Engineer: The target is a PemK/MazF family toxin from a type II toxin-antitoxin system of Lactobacillales. Its sequence is MVYIPKQRDLVWIDFDPSKGKEIKKRRPALVISTNGYNRTTGFCIVSPITSNVVRSNPTYYTLNEELETKGQVAVAQIYTMDYSKEANRNIQYIEQLELEDFLMIQQIEIQIFGFKYM

The starting design is an 82-residue minibinder: NILEKMKKEASKILDELKKADKSKPPNAGEIAEKYEKILKKVVKKLEKIKPKSKKDKQLKEDVAFLLMMSLTAAENVIDNNQ

Co-folded model of the target and the binder:
């Protein structure tokens, strides 16, 4: 069964598989793209999660300590990833972020991009 | 004030969607689909409002943002219960 990433899934993913035999940068990441986008395109859009504490930057969101995934989401770092086996991203589901936390991240994204409301 | 009523309604719906996502009742998808229809109607009504004061302009933006979060919540609940 092929895993199809869903919005607000927390996943393990290889960020630099194109370097071949070089050390892969495998990091946890948050899926921010919609389920419809992911399913129809074969891509997902993610933000990486870091264990480094960035207290002074409002574009980092601290995950609840009760989660298996630890650290902060780097909301302003946005990557489009081919999640197929051929892309060698080795994407792996961990858990799903709670909706309340995801909505706070959505708020940060809107502020970063300066999107106008309706 | 209609904008305050819209804000209260959207906020209540968002709270219910967060609860449905967490507790996962058997009818969570039906709840979310019902709310999504209501939210889309509120969006259409909001778009027609032309605020005249600086305060009402800010309130319209607050309502719009709340509706965006509520719609995101509704879609997440629907998708997770399919």
């Amino acid at each position: 069964m092929v895993y199809i990433p869903k919005q607000r899934d927390l996943v393990w993913i290889d960020f630099d598989p194109s370097k071949g035999k070089e050390i892969k940068k495998r990091r946890p990441a948050l899926v921010i793209s919609t389920n419809g986008y992911n399913r129809t395109t074969g891509f997902c859009i993610v933000s990486p999660i870091t264990s480094n504490v960035v207290r002074s930057n409002p574009t980092y969101y601290t995950l609840n300590e009760e989660l298996e995934t630890k650290g902060q989401v780097a909301v302003a770092q946005i990557y489009t990833m081919d999640y197929s086996k051929e892309a060698n991203r080795n994407i792996q589901y961990i858990e799903q972020l709670e909706l309340e936390d995801f909505l706070m991240i959505q708020q940060i994204e809107i502020q970063i991009f300066g999107f106008k409301y309706m | 004030n209609i904008l305050e009523k819209m804000k209260k309604e959207a906020s209540k719906i968002l709270d219910e969607l967060k609860k449905a996502d967490k507790s996962k009742p058997p009818n969570a998808g039906e709840i979310a689909e019902k709310y999504e229809k209501i939210l889309k109607k509120v969006v259409k009504k909001l778009e027609k409002i032309k605020p005249k004061s600086k305060k009402d302009k800010q309130l319209k933006e607050d309502v719009a943002f709340l509706l965006m979060m509520s719609l995101t919540a509704a879609e997440n609940v629907i998708d997770n219960n399919q």

How does it sit on the target?

Analyst: Every structure and outcome discussed here is a computed prediction, and none comes from an experiment. The binder leans mostly on helix 3. Its Ala64, Phe65 and Met68 cover a patch formed by target Ile110, Tyr117 and Met118, while its Met69, Thr72 and Ala73 lie against target Leu99, Phe102 and Leu103. Hydrogen bonds join binder Thr72 to target Gln106, Asn76 to target Gln7 and Arg8, Asp79 to target Asn35, and Asn80 to target Gln96.

From binder helix 1, Lys18 rests on target Glu100 and Asp21 forms a salt bridge with target Arg8. From helix 2, Val43 meets target Met118.

Engineer: Does changing the binder by Asp21Phe sacrifice binding strength?

Analyst: Yes, predicted strength is sacrificed. The phenylalanine keeps the aspartate's contact with target Leu99 and lies against target Arg8, but it cannot form the salt bridge. Packing seems a poor substitute for that charge pair.

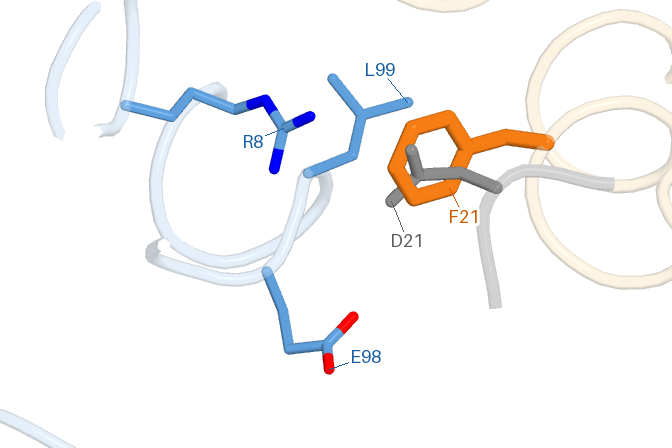
Asp21Phe is shown near target Arg8, Glu98 and Leu99, with the old side chain gray, the new one orange and target residues blue. Here and below, any dashes link polar atoms that lie close in one sampled model; a bond that most other predictions lack is treated as absent in the text.

Engineer: Would Glu61Asp help or hurt the interaction with the target?

Analyst: Neither, really, in the prediction. Binder Glu61, on helix 3, has no stable contact with the target, and the shorter aspartate only grazes target Tyr117. The charge is kept and little else moves, so the starting design remains the baseline.

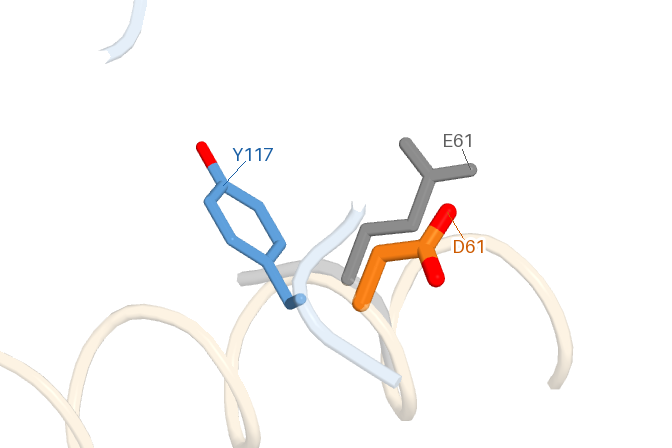
Glu61Asp is shown beside target Tyr117.

Engineer: True or false: relative to the baseline, Asn76Ile would favor binding.

Analyst: False; predicted binding is about the same, and the change is not kept. Isoleucine gives up the hydrogen bonds to target Gln7 and Arg8 and settles against target Arg8, Leu99 and Phe102. Elsewhere, the binder loses its hydrogen bond to target Gln106 and some packing on target Ile110 and Asn35. The new nonpolar contact may offset those losses.

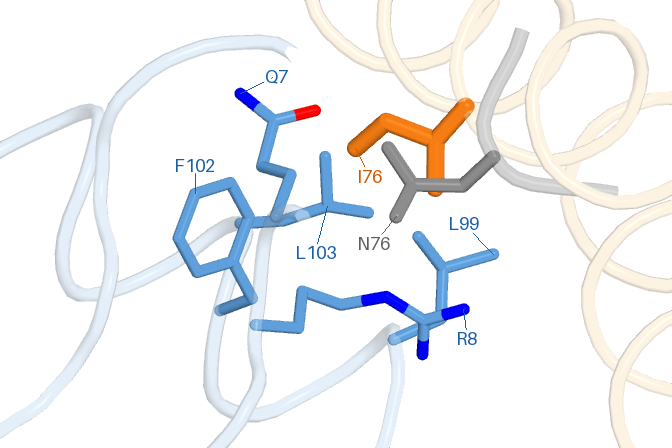
Asn76Ile is shown among target Gln7, Arg8, Leu99, Phe102 and Leu103.

Engineer: Does Ala73Val sacrifice binding strength?

Analyst: Yes, the predicted loss is large. Binder Ala73 sits directly against target Leu99, and with valine there the binder has no reliable placement on the target. A likely reading is that the space fits a methyl group and little more.

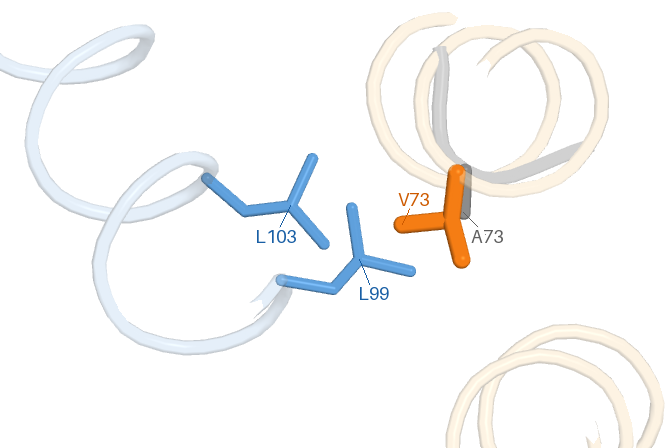
Ala73Val is laid onto the baseline's pose, beside target Leu99 and Leu103.

Engineer: Would Glu61Leu help or hurt the interaction?

Analyst: It is predicted to hurt badly. No convincing bound arrangement emerges for this mutant. Since the glutamate has no steady partner on the target, the contacts don't explain the result. Aspartate is tolerated, so charge or polarity may matter here.

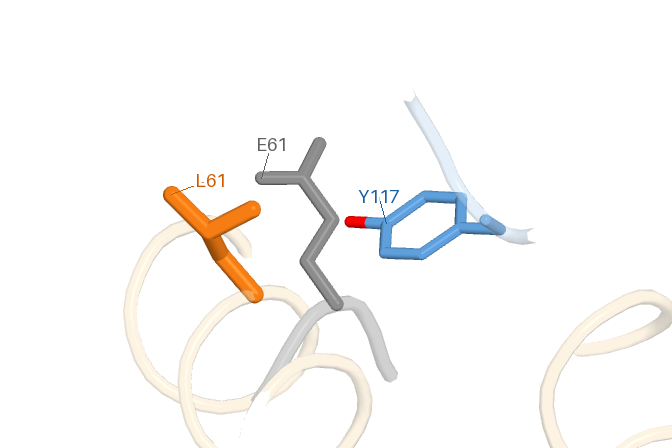
Glu61Leu is shown beside target Tyr117.

Engineer: True or false: Asn76His would favor binding over the baseline.

Analyst: False; it is expected to disfavor binding strongly. Where asparagine bonds to target Gln7 and Arg8, histidine leaves the whole placement uncertain. Losing those bonds is unlikely to be the full reason, because isoleucine does without them. The rigid ring may simply fit poorly.

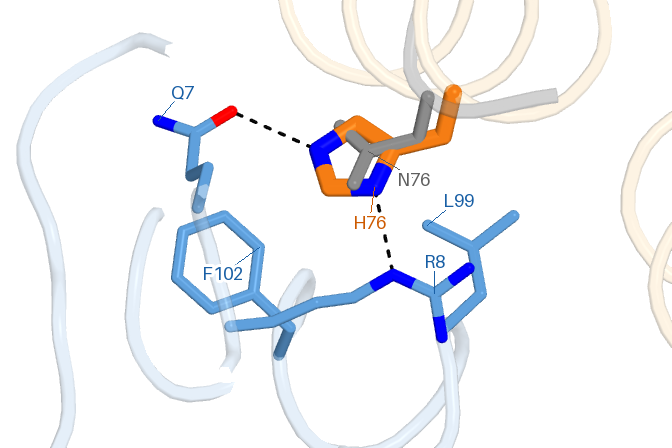
Asn76His is shown with target Gln7, Arg8, Leu99 and Phe102.

Engineer: Does Leu14Phe cost binding strength?

Analyst: Yes, modelled strength falls. Binder Leu14, on helix 1, only brushes target Leu103. Phenylalanine makes fuller contact with it, and binder Asn76 gains packing on target Arg8. Added contacts don't account for a loss, though the bulky ring might be awkward to accommodate.

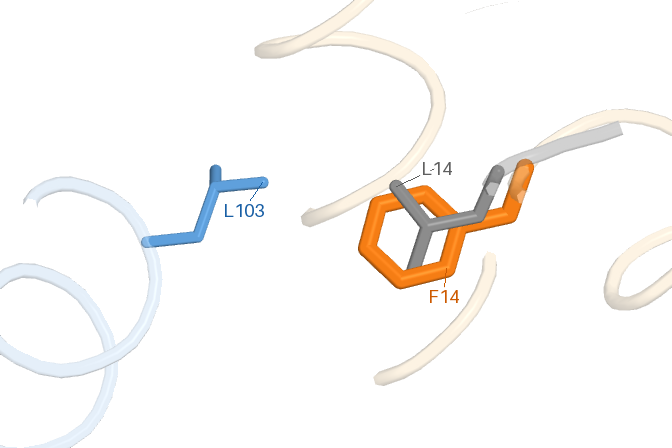
Leu14Phe is shown next to target Leu103.

Engineer: Would Leu14His help or hurt?

Analyst: Hurt, and by a wide predicted margin. The light touch on target Leu103 gives way to a complex too uncertain to read. Both rings fare worse than leucine, which suggests a shape problem, and histidine may add the cost of holding polar ring atoms near a nonpolar surface.

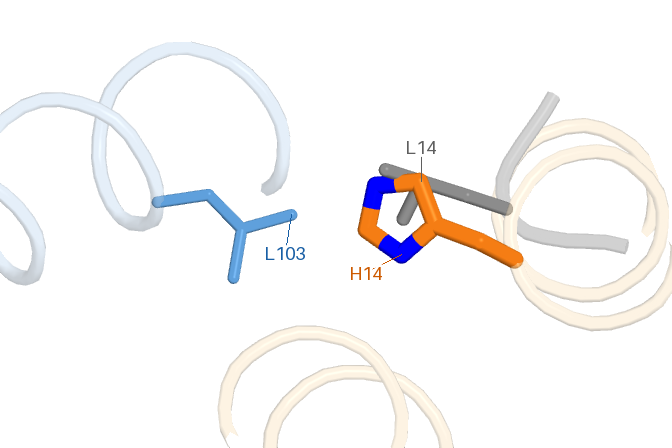
Leu14His is shown next to target Leu103.

Engineer: True or false: the double mutant Ala73Phe/Asn76Asp would favor binding.

Analyst: False; computed binding is far worse, with no dependable bound position. Both original residues touch target Leu99, and the asparagine also bonds to target Gln7 and Arg8. Crowding at binder position 73 would agree with the valine result, but the changes come together, so neither can be assigned the loss.

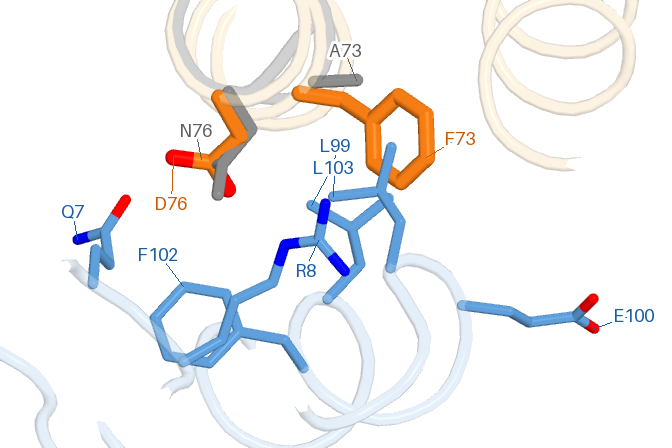
Ala73Phe/Asn76Asp is laid onto the baseline's pose, near target Gln7, Arg8, Leu99, Glu100, Phe102 and Leu103.

Engineer: Does Leu17Met sacrifice binding strength?

Analyst: No, predicted strength is preserved. Leucine and methionine at this helix 1 position both just skim target Leu99. Exchanging similar nonpolar side chains at the fringe apparently matters little, and the baseline stays as it is.

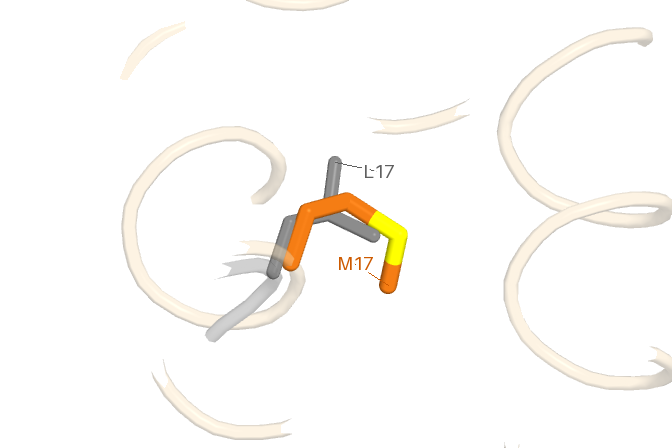
Leu17Met is shown with no target residue close enough to be drawn.

Engineer: Would Ala73Ile help or hurt the interaction?

Analyst: Hurt, severely, according to the prediction. Alanine's contact with target Leu99 is replaced by no trustworthy docking at all. Like valine, isoleucine branches close to the backbone, and its bulk probably keeps helix 3 from seating.

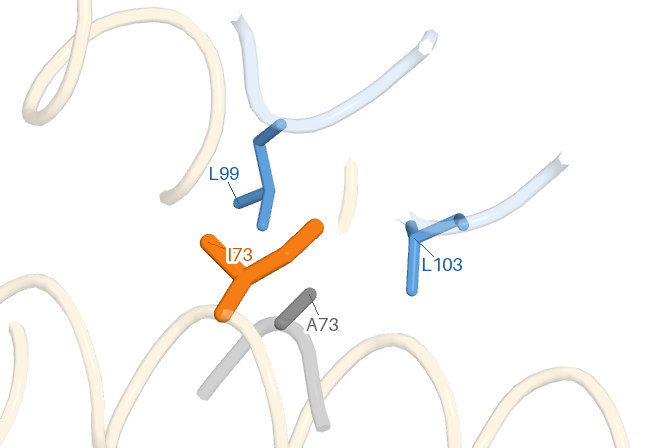
Ala73Ile is shown with target Leu99 and Leu103.

Engineer: True or false: relative to the baseline, Lys18Ile would favor binding.

Analyst: True, predicted binding improves, and this mutant becomes the baseline. Isoleucine keeps the lysine's contact with target Glu100 and also reaches target Leu103, while binder Glu47 picks up target Met118. A nonpolar side chain here plausibly extends the hydrophobic cover that helix 3 gives the target's helix.

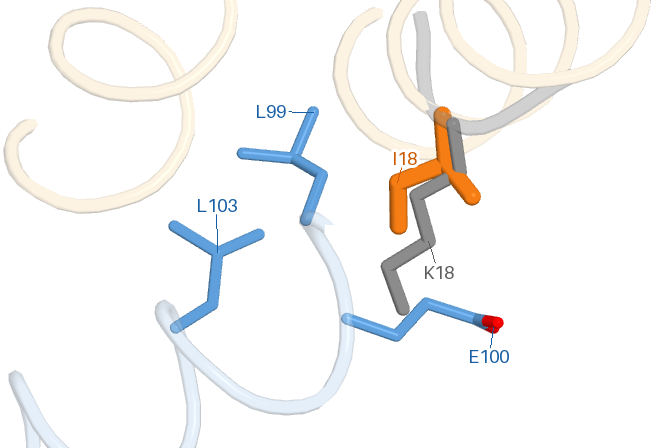
Lys18Ile is shown with target Leu99, Glu100 and Leu103.

Engineer: On that baseline, does Asp21Arg sacrifice binding strength?

Analyst: Yes, a great deal of predicted strength is lost, and the binder finds no clear seat. The change puts a positive charge where the aspartate pairs with target Arg8. Repulsion would explain why this setback is larger than the one with neutral phenylalanine.

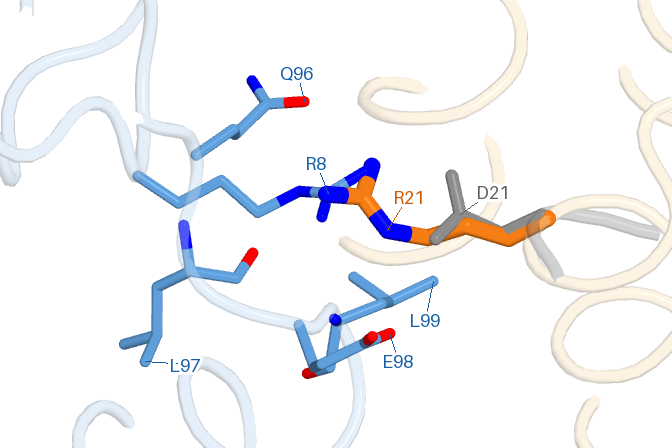
Asp21Arg is laid onto the baseline's pose, near target Arg8, Gln96, Leu97, Glu98 and Leu99.

Engineer: Would Leu46Phe/Asp79Arg help or hurt?

Analyst: The pair is predicted to hurt. In the baseline, binder Leu46 on helix 2 touches target Tyr117 and Met118, whereas phenylalanine keeps only the tyrosine. Arginine still lies against target Asn35 but lacks the aspartate's hydrogen bond. Binder Met69 gains contact with target Leu103, while binder Ile18 loses it and binder Glu47 leaves target Met118. Either change, or both, could be responsible.

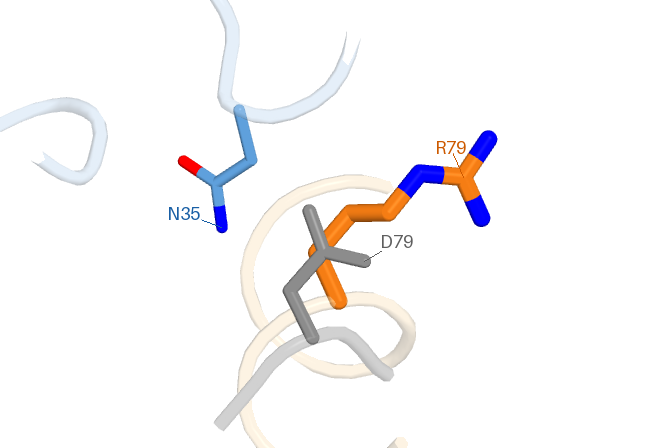
Asp79Arg is shown beside target Asn35.

Engineer: True or false: Phe65Leu would favor binding over the baseline.

Analyst: True in the prediction, so it joins Lys18Ile in the baseline. Phenylalanine rests on target Ile110, whereas leucine rests on target Gln107. Further along helix 3, binder Met69 gains packing on target Leu103 and binder Asn76 on target Arg8. The smaller side chain may let the helix settle more evenly.

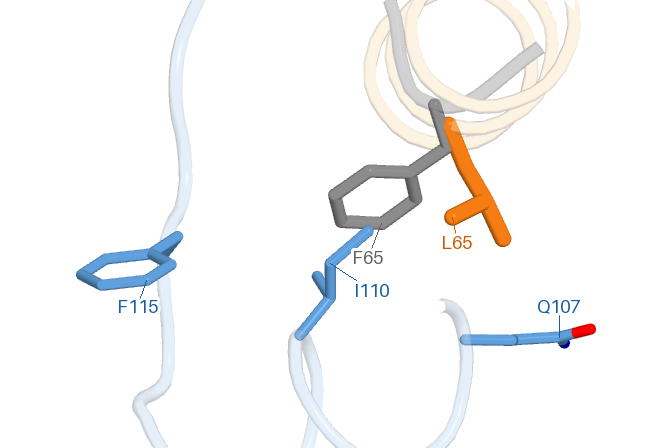
Phe65Leu is shown with target Gln107, Ile110 and Phe115.

Engineer: Does Asp21Tyr give up binding strength?

Analyst: Yes, computed strength drops. Tyrosine lies against target Arg8 and Leu99, and makes hydrogen bonds to target Arg8, Glu98 and the backbone of Leu99. Yet the salt bridge is gone, as is binder Glu47's contact with target Met118. Together with phenylalanine and arginine, this suggests that the negative charge is what counts.

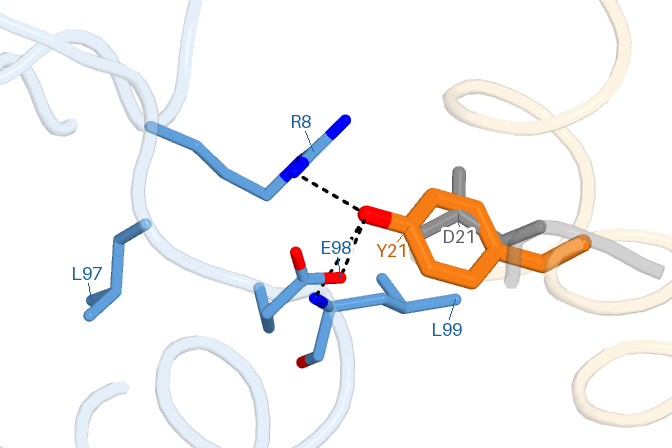
Asp21Tyr is shown with target Arg8, Leu97, Glu98 and Leu99.

Engineer: Would Leu14Lys/Val43Lys help or hurt the interaction?

Analyst: Help, by the prediction, and both changes enter the baseline. Binder Lys14 lies against target Leu103, which leucine hardly reaches. Binder Lys43 keeps valine's contact with target Met118 and adds target Tyr117, and binder Ile18 gains target Leu99. Lysine's flexible carbon chain can pack while its charged tip stays in water, which may suit position 14 better than a ring. Neither change is tested alone, so the credit belongs to the pair.

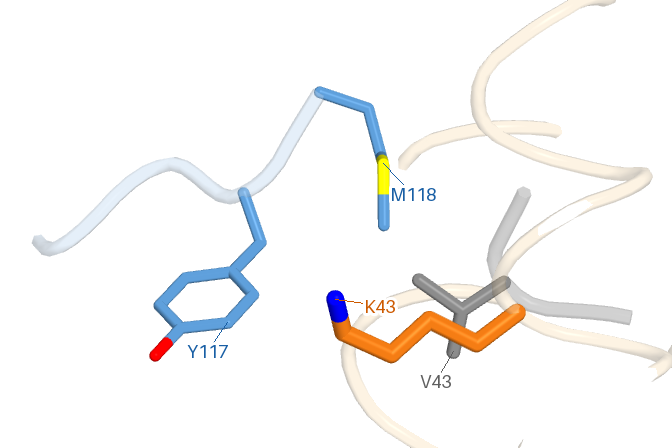
Val43Lys is shown with target Tyr117 and Met118.

Engineer: True or false: relative to this baseline, Ala73Tyr would favor binding.

Analyst: False; it is predicted to disfavor binding heavily, and the alanine stays. No credible complex appears when tyrosine replaces the methyl group facing target Leu99. As with the other large residues here, lack of room is the likely cause.

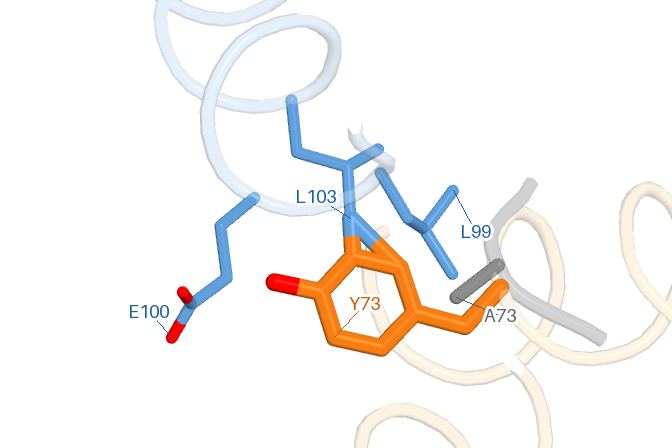
Ala73Tyr is laid onto the baseline's pose, near target Leu99, Glu100 and Leu103.

Engineer: Which design comes out best overall?

Analyst: The one carrying Leu14Lys/Lys18Ile/Val43Lys/Phe65Leu. It is predicted to bind far better than the starting design, and its interface is modelled with confidence. Its sequence is NILEKMKKEASKIKDELIKADKSKPPNAGEIAEKYEKILKKVKKKLEKIKPKSKKDKQLKEDVALLLMMSLTAAENVIDNNQ

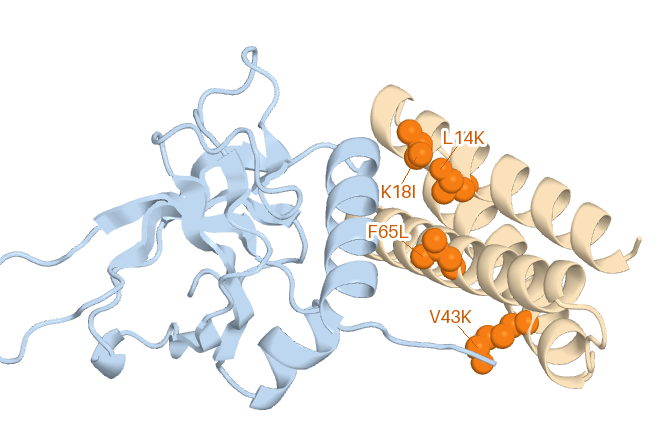
The whole final complex is shown with the target pale blue, the binder pale orange and the side chains that differ from the start as orange spheres.

Engineer: So what does this target want from a binder?

Analyst: The predictions favor a helix laid closely along target Leu99, Phe102, Leu103 and Ile110. Binder Met68, Met69, Thr72 and Ala73 supply that packing, with alanine preferred at 73 and leucine over phenylalanine at nearby 65. Binder Thr72, Asn76, Asp79 and Asn80 add hydrogen bonds, although isoleucine does about as well at 76.

On helix 1, they favor aspartate at 21 to pair with target Arg8, and isoleucine at 18 to cover target Leu99 and Leu103. In the final model, binder Lys22 also forms a salt bridge with target Glu98. Lysines at binder positions 14 and 43 are favored as a pair. The latter joins binder Leu46, Glu47, Lys60 and Ala64 around the patch formed by target Tyr117 and Met118.

On the binder, the predictions argue against enlarging Ala73, removing or reversing the charge at 21, placing rings at 14, histidine at 76 or leucine at 61, and combining Leu46Phe with Asp79Arg. Extra contacts alone do not ensure better predicted binding: the favored side chains appear to be those that match the available space and the charge they face.